# Shaping a minibinder against UDP-glucose 4-epimerase

How can a small protein cover an oily surface that is bordered by positive charge? This site on UDP-glucose 4-epimerase from Burkholderiaceae sets proline, isoleucine, leucine and valine beside several arginines and a lysine. The nonpolar groups favor burial, while the charged ones need water or a polar partner.

The target sequence is: MQIAVSGANGFVGRALCRILKNAGHGVTALVRRPSCMEEGVLERVIPDDHFASVARGNPAIGPIDAFVHLAARVHVMQDAATDPLAEYRAVNVKGTLDAASAALQAGARRFVFVSSVKALGEGEPGRPWREDDKPAPTDPYGISKFEAEQALLAFGQARGLEVAIVRPPLVYGPGVRANFLGLMRAIARGIPLPIGSVEARRSMVYVDNLADALRALATSSRPVHGVYHVTDDDDLTVAGMARAIGVALDRPARLLPVPVGLLRGVGRVTGKVAQVDRLTSPLRVSGVRMRAELDWTPPWTVAQGLAETARDFNASQMQ

The starting binder, 63 residues long, is: HHGGTPEEIMELTILFLIILVYFLLFLWAIEADDGEESERRTMENLDIMEELMRRMEEVIARM

A model of the two together, with the target as the first chain:
Amino acid sequence: MQIAVSGANGFVGRALCRILKNAGHGVTALVRRPSCMEEGVLERVIPDDHFASVARGNPAIGPIDAFVHLAARVHVMQDAATDPLAEYRAVNVKGTLDAASAALQAGARRFVFVSSVKALGEGEPGRPWREDDKPAPTDPYGISKFEAEQALLAFGQARGLEVAIVRPPLVYGPGVRANFLGLMRAIARGIPLPIGSVEARRSMVYVDNLADALRALATSSRPVHGVYHVTDDDDLTVAGMARAIGVALDRPARLLPVPVGLLRGVGRVTGKVAQVDRLTSPLRVSGVRMRAELDWTPPWTVAQGLAETARDFNASQMQ
Amino acid sequence: HHGGTPEEIMELTILFLIILVYFLLFLWAIEADDGEESERRTMENLDIMEELMRRMEEVIARM
Repeated sequence: MQIAVSGANGFVGRALCRILKNAGHGVTALVRRPSCMEEGVLERVIPDDHFASVARGNPAIGPIDAFVHLAARVHVMQDAATDPLAEYRAVNVKGTLDAASAALQAGARRFVFVSSVKALGEGEPGRPWREDDKPAPTDPYGISKFEAEQALLAFGQARGLEVAIVRPPLVYGPGVRANFLGLMRAIARGIPLPIGSVEARRSMVYVDNLADALRALATSSRPVHGVYHVTDDDDLTVAGMARAIGVALDRPARLLPVPVGLLRGVGRVTGKVAQVDRLTSPLRVSGVRMRAELDWTPPWTVAQGLAETARDFNASQMQ
Repeated sequence: HHGGTPEEIMELTILFLIILVYFLLFLWAIEADDGEESERRTMENLDIMEELMRRMEEVIARM
């Protein structure tokens, strides 16, 4: 099949392009600037991800069978923004609909949109989020993603485009950044962490599992429609995740069994209540539809994904 | 040792302050996002936490 991928030079995009190419598909990587994509991937530069011009045929990107839209990074000047939600809406909602229009112009029958667990909310409703639960996002990013989901579903229904929406939890893998990288560095350095008693479970997804799920949705011979949750199907506790990282690094994690009540007490004294709540609260998603509708299960275990992530981490430390 | 001497009280106070700063830096680190500036701050926090761990060990060894 011929598949276009936006945000193709990002963390998820590079894994997806590799997996699609290796499965024998034609891949068009839509990137904001020249990105040295892998051999066998057609690179097309779309400055500023301006998909409105692509929808008018400038440039022409077709014919394609499916379009996978990885949410492009947006330039939001935080100091210049008086209303961050309005800026997120302008880029995420309009940008996504422009990409869907470009996909139709290119002949796509299917559009796959990567959303986020943030579109659901900051915590879970006493159990893992199901695909049919009603979202309640509270932060500007999450609200804009959820609004893009709704607008895209309405667009697809009105224009006869099959729309699949993927909500991943925390994505990890080679090249991981942010909190996950910081945790890996702390564990590798032997820094004691006061999380040994944190039993809150949080869903994760290995980047190659996410990319394979996106391939399955984009290339399915069966109709796809609506929201899909994608996880590793293995929800570790916060402490368990740190221990598993330690195993993958061959550096046993030093976890202090600090009672959660004490963590909350320190949070109150230091004005860090929200941070402690995020650390100690569960956030899981359940991915029933991927299995039921596509007979899909994650190809790689958490242990396998963490091993690859640690291998990449160790290689970067050698430099 | 149960507290009684001024020196023992000072060492326990120093240890408490070190532990409190360590927890504060940890709580600050869990706010990290995927920005380059946030990543640099996280690395700086890890350096400070390692130094505090060394200081903590020195205080304990004197007790």

All structures here are computed, and every judgment about binding rests on calculated interface scores rather than on experiment.

The binder meets the target with two helices and the loop between them. Each variant is compared with the reference, meaning the best design so far, which at first is the starting binder.

## The nonpolar loop and its charged borders

What happens when binder Met53, in the second helix, changes to Gly? The variant is predicted to bind worse. Methionine rests against target Pro192, whereas the glycine variant cannot be placed on the target with confidence. Removing the side chain probably costs that packing, and glycine may also loosen the helix.

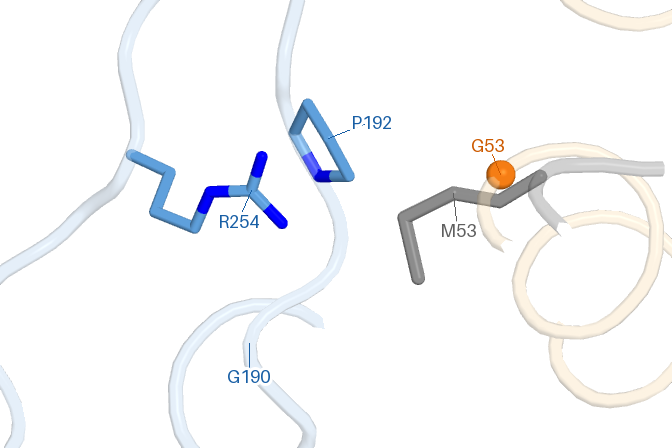
Met53 to Gly near target Gly190, Pro192 and Arg254, with the old side chain in gray, the new in orange and target residues in blue. In every panel, a dashed line is a polar contact in that particular model; only those that persist from model to model count as bonds in the text.

Does shortening binder Glu31 to Asp, in the first helix, matter? The predicted effect is neutral, so Glu31 stays. Both acids touch and hydrogen-bond to target Gln275, but the salt bridge moves from target Lys272 to Arg278. One positive partner seems to substitute for the other.

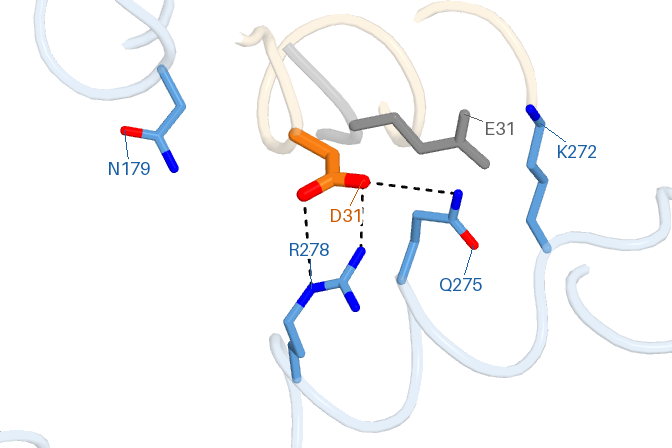
Glu31 to Asp, with target Asn179, Lys272, Gln275 and Arg278.

How does the second helix respond when binder Leu46 changes to Arg? This is expected to hurt. Leucine lies against target Arg185, Ala186 and Ile191, and with arginine no reliable pose emerges. A charged group is probably a poor replacement for hydrocarbon in this sheltered spot.

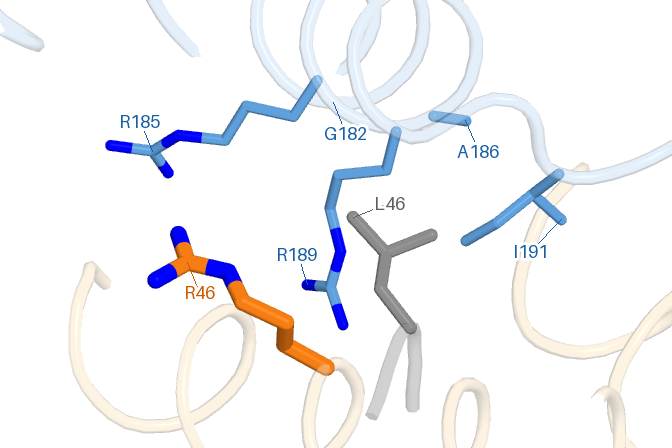
Leu46 to Arg, laid onto the reference pose beside target Arg185, Ala186, Arg189 and Ile191.

What about the same exchange in the first helix, binder Leu24 to Arg? The two designs are about level by the score, and Leu24 is retained. Leucine touches target Thr270 and Lys272; arginine keeps the threonine contact but brings like charge near the lysine. Its flexible tip may reach enough water to soften the repulsion.

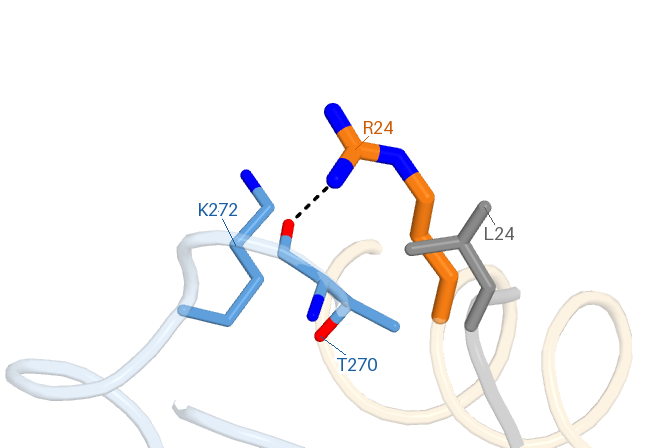
Leu24 to Arg, with target Thr270 and Lys272.

## Around target Val258 and Arg189

What does an aromatic ring do when binder Ile19 changes to Phe? The variant is predicted to bind better and becomes the reference. Isoleucine has no lasting contact from this first-helix position, while phenylalanine reaches target Val258, plausibly covering more nonpolar surface.

Nearby, binder Leu20 meets target Thr270, and binder Tyr22 gains packing with target Pro194 and a hydrogen bond to the backbone of target Leu193. Binder Phe23 and Phe26 release target Val258 and Leu279, respectively.

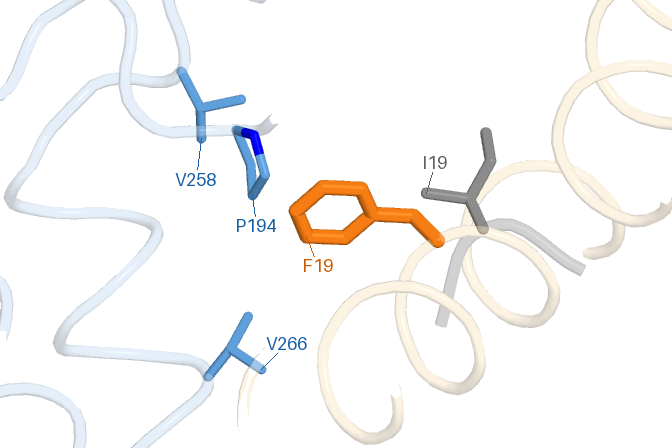
Ile19 to Phe, with target Pro194, Val258 and Val266.

And a ring in the second helix, from changing binder Asp47 to Phe? The predicted effect is negative. Aspartate forms a salt bridge with target Arg189, which phenylalanine only grazes. A few contacts change elsewhere, but the lost charge pair is the likeliest cause.

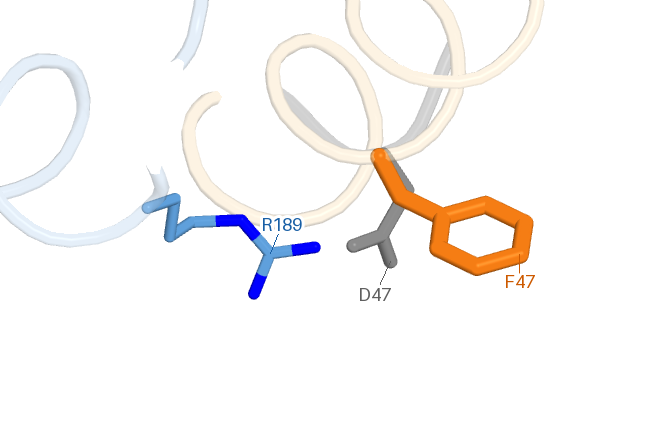
Asp47 to Phe beside target Arg189.

How does binder Phe19 to Leu compare? It is inferior by the score. Leucine loses hold of target Val258, and the contacts that binder Leu20 and Tyr22 gained with the ring disappear. Since isoleucine also falls short, reach or flat shape appears to matter beyond oiliness alone.

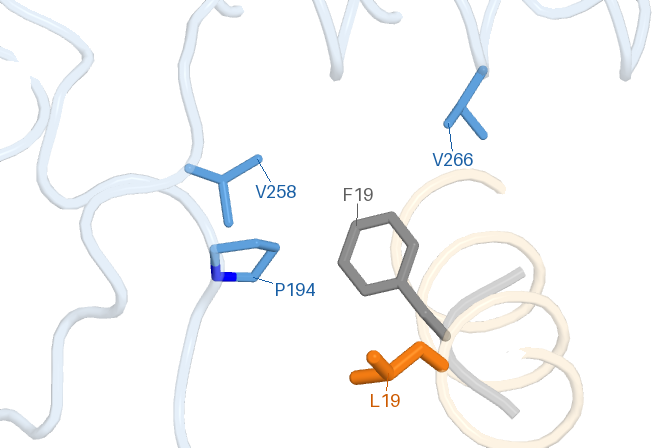
Phe19 to Leu, with target Pro194, Val258 and Val266.

## The target's Arg185 helix and adjoining loop

What follows from changing binder Leu46 to Lys? The variant is predicted to bind far worse. In this reference, leucine nestles among target Arg185, Ala186, Arg189 and Ile191; the lysine variant has no dependable placement. Arginines offer hydrocarbon stems for packing, and lysine would probably have to bury its charge against them.

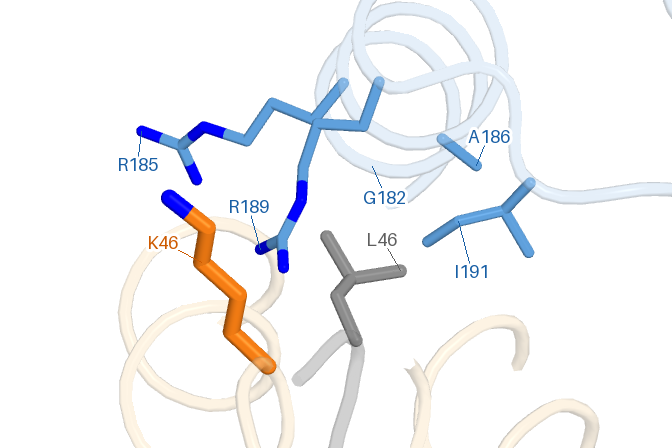
Leu46 to Lys, laid onto the reference pose among target Arg185, Ala186, Arg189 and Ile191.

One helical turn away, what does binder Met43 to Tyr do? It is expected to hurt. Methionine lies along target Arg185, and tyrosine leaves the pose uncertain. A rigid ring may fit less easily than a flexible chain, though no new contacts are available to confirm this.

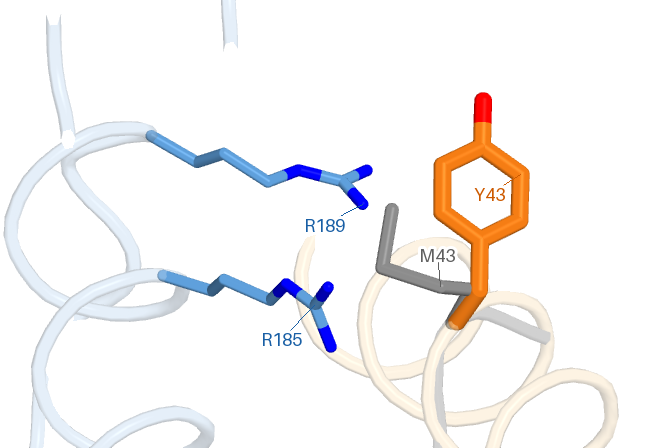
Met43 to Tyr, overlaid on the reference pose near target Arg185 and Arg189.

What if binder Leu46 changes to Ala, which is small and uncharged? The predicted effect is negative, and the binder's placement is again unclear. A methyl group presumably cannot fill leucine's space between target Ala186, Ile191 and the arginines, suggesting that this position needs bulk too.

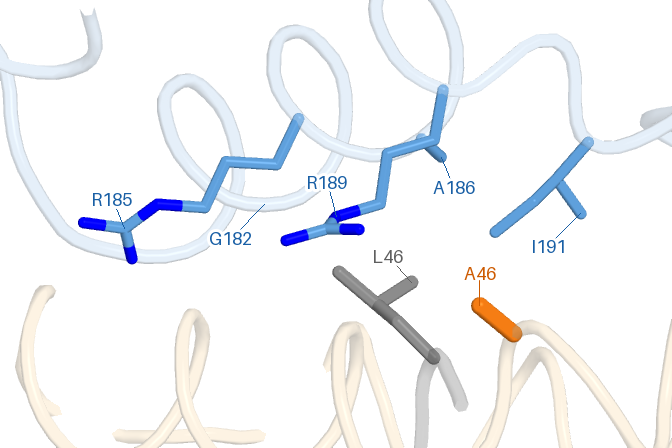
Leu46 to Ala, with target Arg185, Ala186, Arg189 and Ile191.

In the connecting loop, how does binder Asp33 to Phe fare? It is inferior by the score. Aspartate only brushes target Ala178, yet the phenylalanine variant finds no trustworthy pose. So faint a contact explains little; aspartate may instead support the loop's shape.

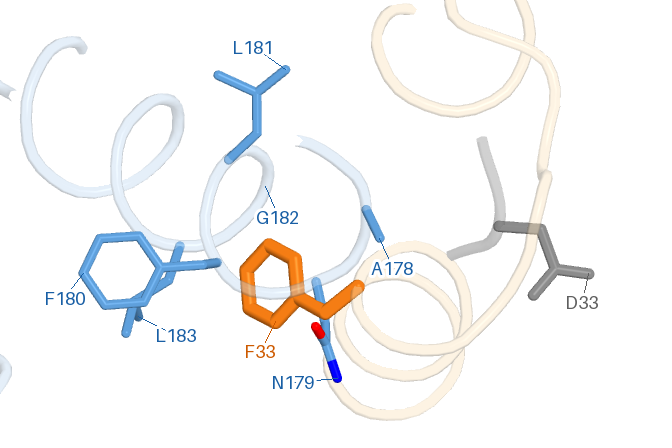
Asp33 to Phe, laid onto the reference pose beside target Ala178 through Leu183.

## The two binder helices across the site

What comes of changing binder Leu25 to Arg in the first helix? The variant is predicted to bind far better and becomes the reference, carrying Phe19 with it. Neither side chain touches the target steadily, so direct contacts do not explain the gain.

The pose shifts, however. Binder Phe16 takes over target Val258 from binder Phe19, which moves onto target Pro194. Binder Leu20 leaves target Thr270 for that same proline, and binder Tyr22 loses its hydrogen bond to the backbone of target Pro192. Arginine's preference for water may favor this new seating of the helix.

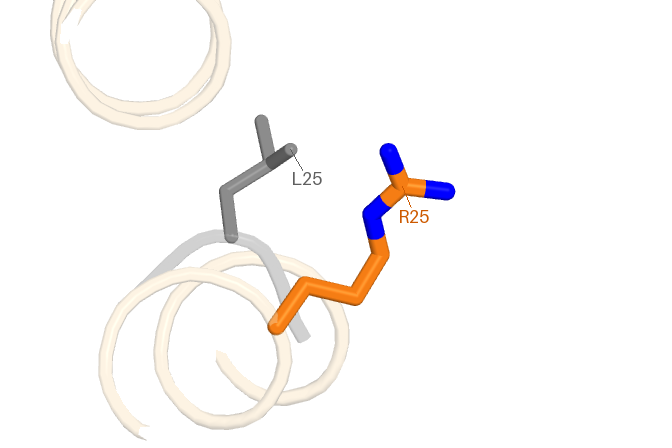
Leu25 to Arg, with no target residue close enough to be drawn.

In this arrangement, what does binder Met53 to Thr do? It is expected to hurt. Threonine still touches target Pro192, but the pose moves: binder Phe19 returns to target Val258 in place of binder Phe16, and binder Leu20 loses target Pro194 and Leu262. Methionine's length may help hold the reference orientation.

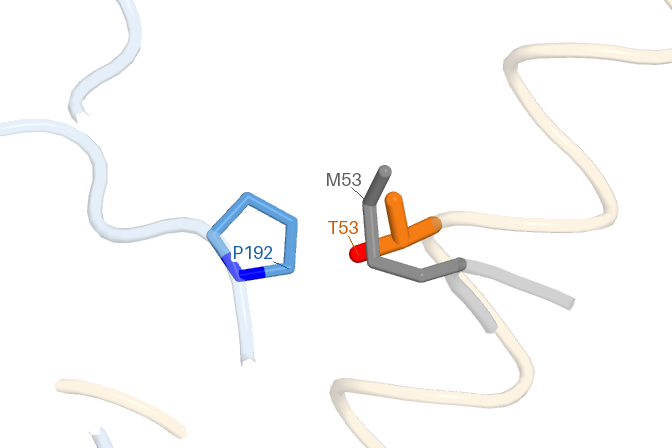
Met53 to Thr beside target Pro192.

How does an acid fare near the target's arginines when binder Leu46 changes to Asp? The predicted effect is strongly negative. No convincing pose replaces leucine's fit against target Arg185, Ala186, Arg189 and Ile191. With both charges and alanine all inferior, the position seems to require nonpolar bulk despite its positive neighbors.

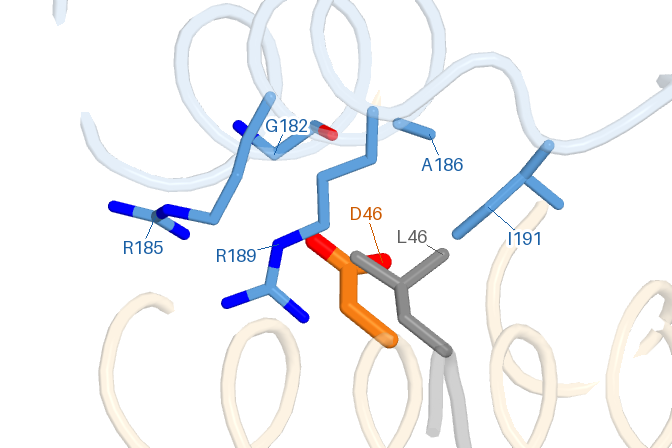
Leu46 to Asp, with target Arg185, Ala186, Arg189 and Ile191.

## The rim at target Arg177 and Lys272

What happens in the loop when binder Asp33 changes to Tyr? The variant is predicted to bind worse. Aspartate now forms a salt bridge with target Arg177, which tyrosine trades for contact with target His75. Binder Leu27 also loses target Leu279, and binder Ile30 loses a backbone hydrogen bond with target Asn179. As with phenylalanine, a large ring may disturb the loop.

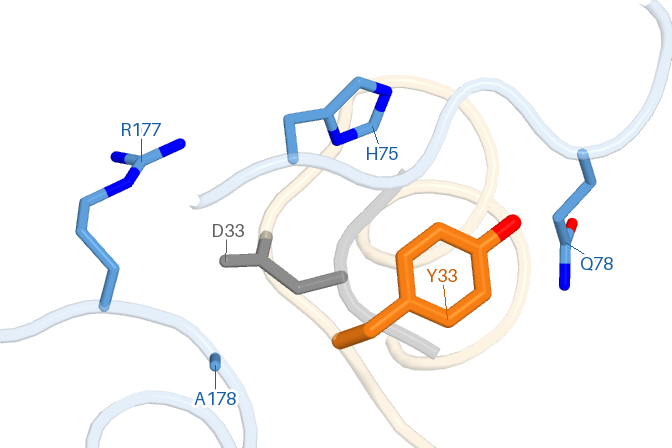
Asp33 to Tyr, with target His75, Gln78, Arg177 and Ala178.

What is the effect of changing binder Trp28 to Glu in the first helix? It is expected to help, and this variant becomes the reference. Tryptophan leans on target Lys272 and Gln275; glutamate keeps the glutamine contact and forms a salt bridge with the lysine. Charge pairing apparently suits this polar edge better than aromatic bulk.

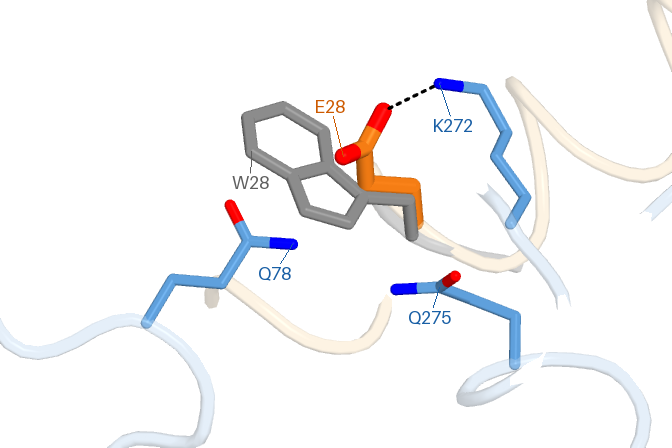
Trp28 to Glu, with target Gln78, Lys272 and Gln275.

## The whole interface

The best design combines Ile19 to Phe, Leu25 to Arg and Trp28 to Glu. It is far superior to the start by the score, and its interface is modelled with confidence.

Its sequence is: HHGGTPEEIMELTILFLIFLVYFLRFLEAIEADDGEESERRTMENLDIMEELMRRMEEVIARM

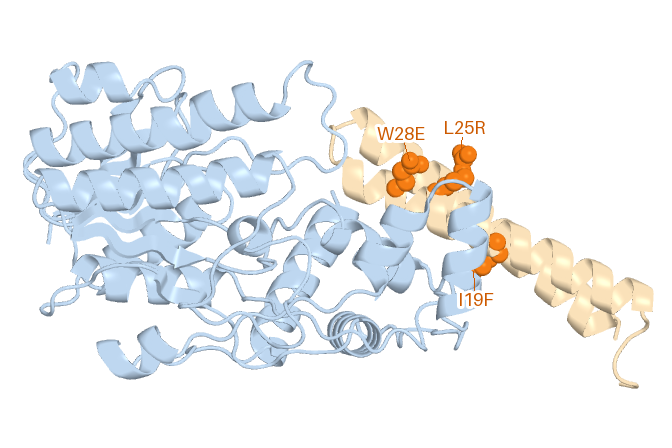
The final complex, with the target pale blue, the binder pale orange and side chains that differ from the start as orange spheres.

The predictions favor a nonpolar center. On the binder's first helix, an aromatic Phe19 covers target Ile191 and Pro194, while binder Phe16, Leu20, Phe23, Leu24 and Leu27 extend the packing. On its second helix, Leu46 supplies hydrocarbon bulk against target Ala186 and Ile191, and the long Met53 reaches target Pro192.

Around that center they favor acids. Binder Glu28, Glu31, Asp33 and Glu39 pair with target Lys272, Arg278, Arg177 and Arg185, respectively, and binder Asp47 and Glu50 share target Arg189. Binder position 25 prefers arginine to leucine, probably for an indirect reason, although it touches target Lys272 in the final model.

The changes to avoid in the binder, by these predictions, are charge or a small side chain at 46, a shorter residue at 53, loss of the ring at 19, and aromatic replacements at 33, 43 and 47.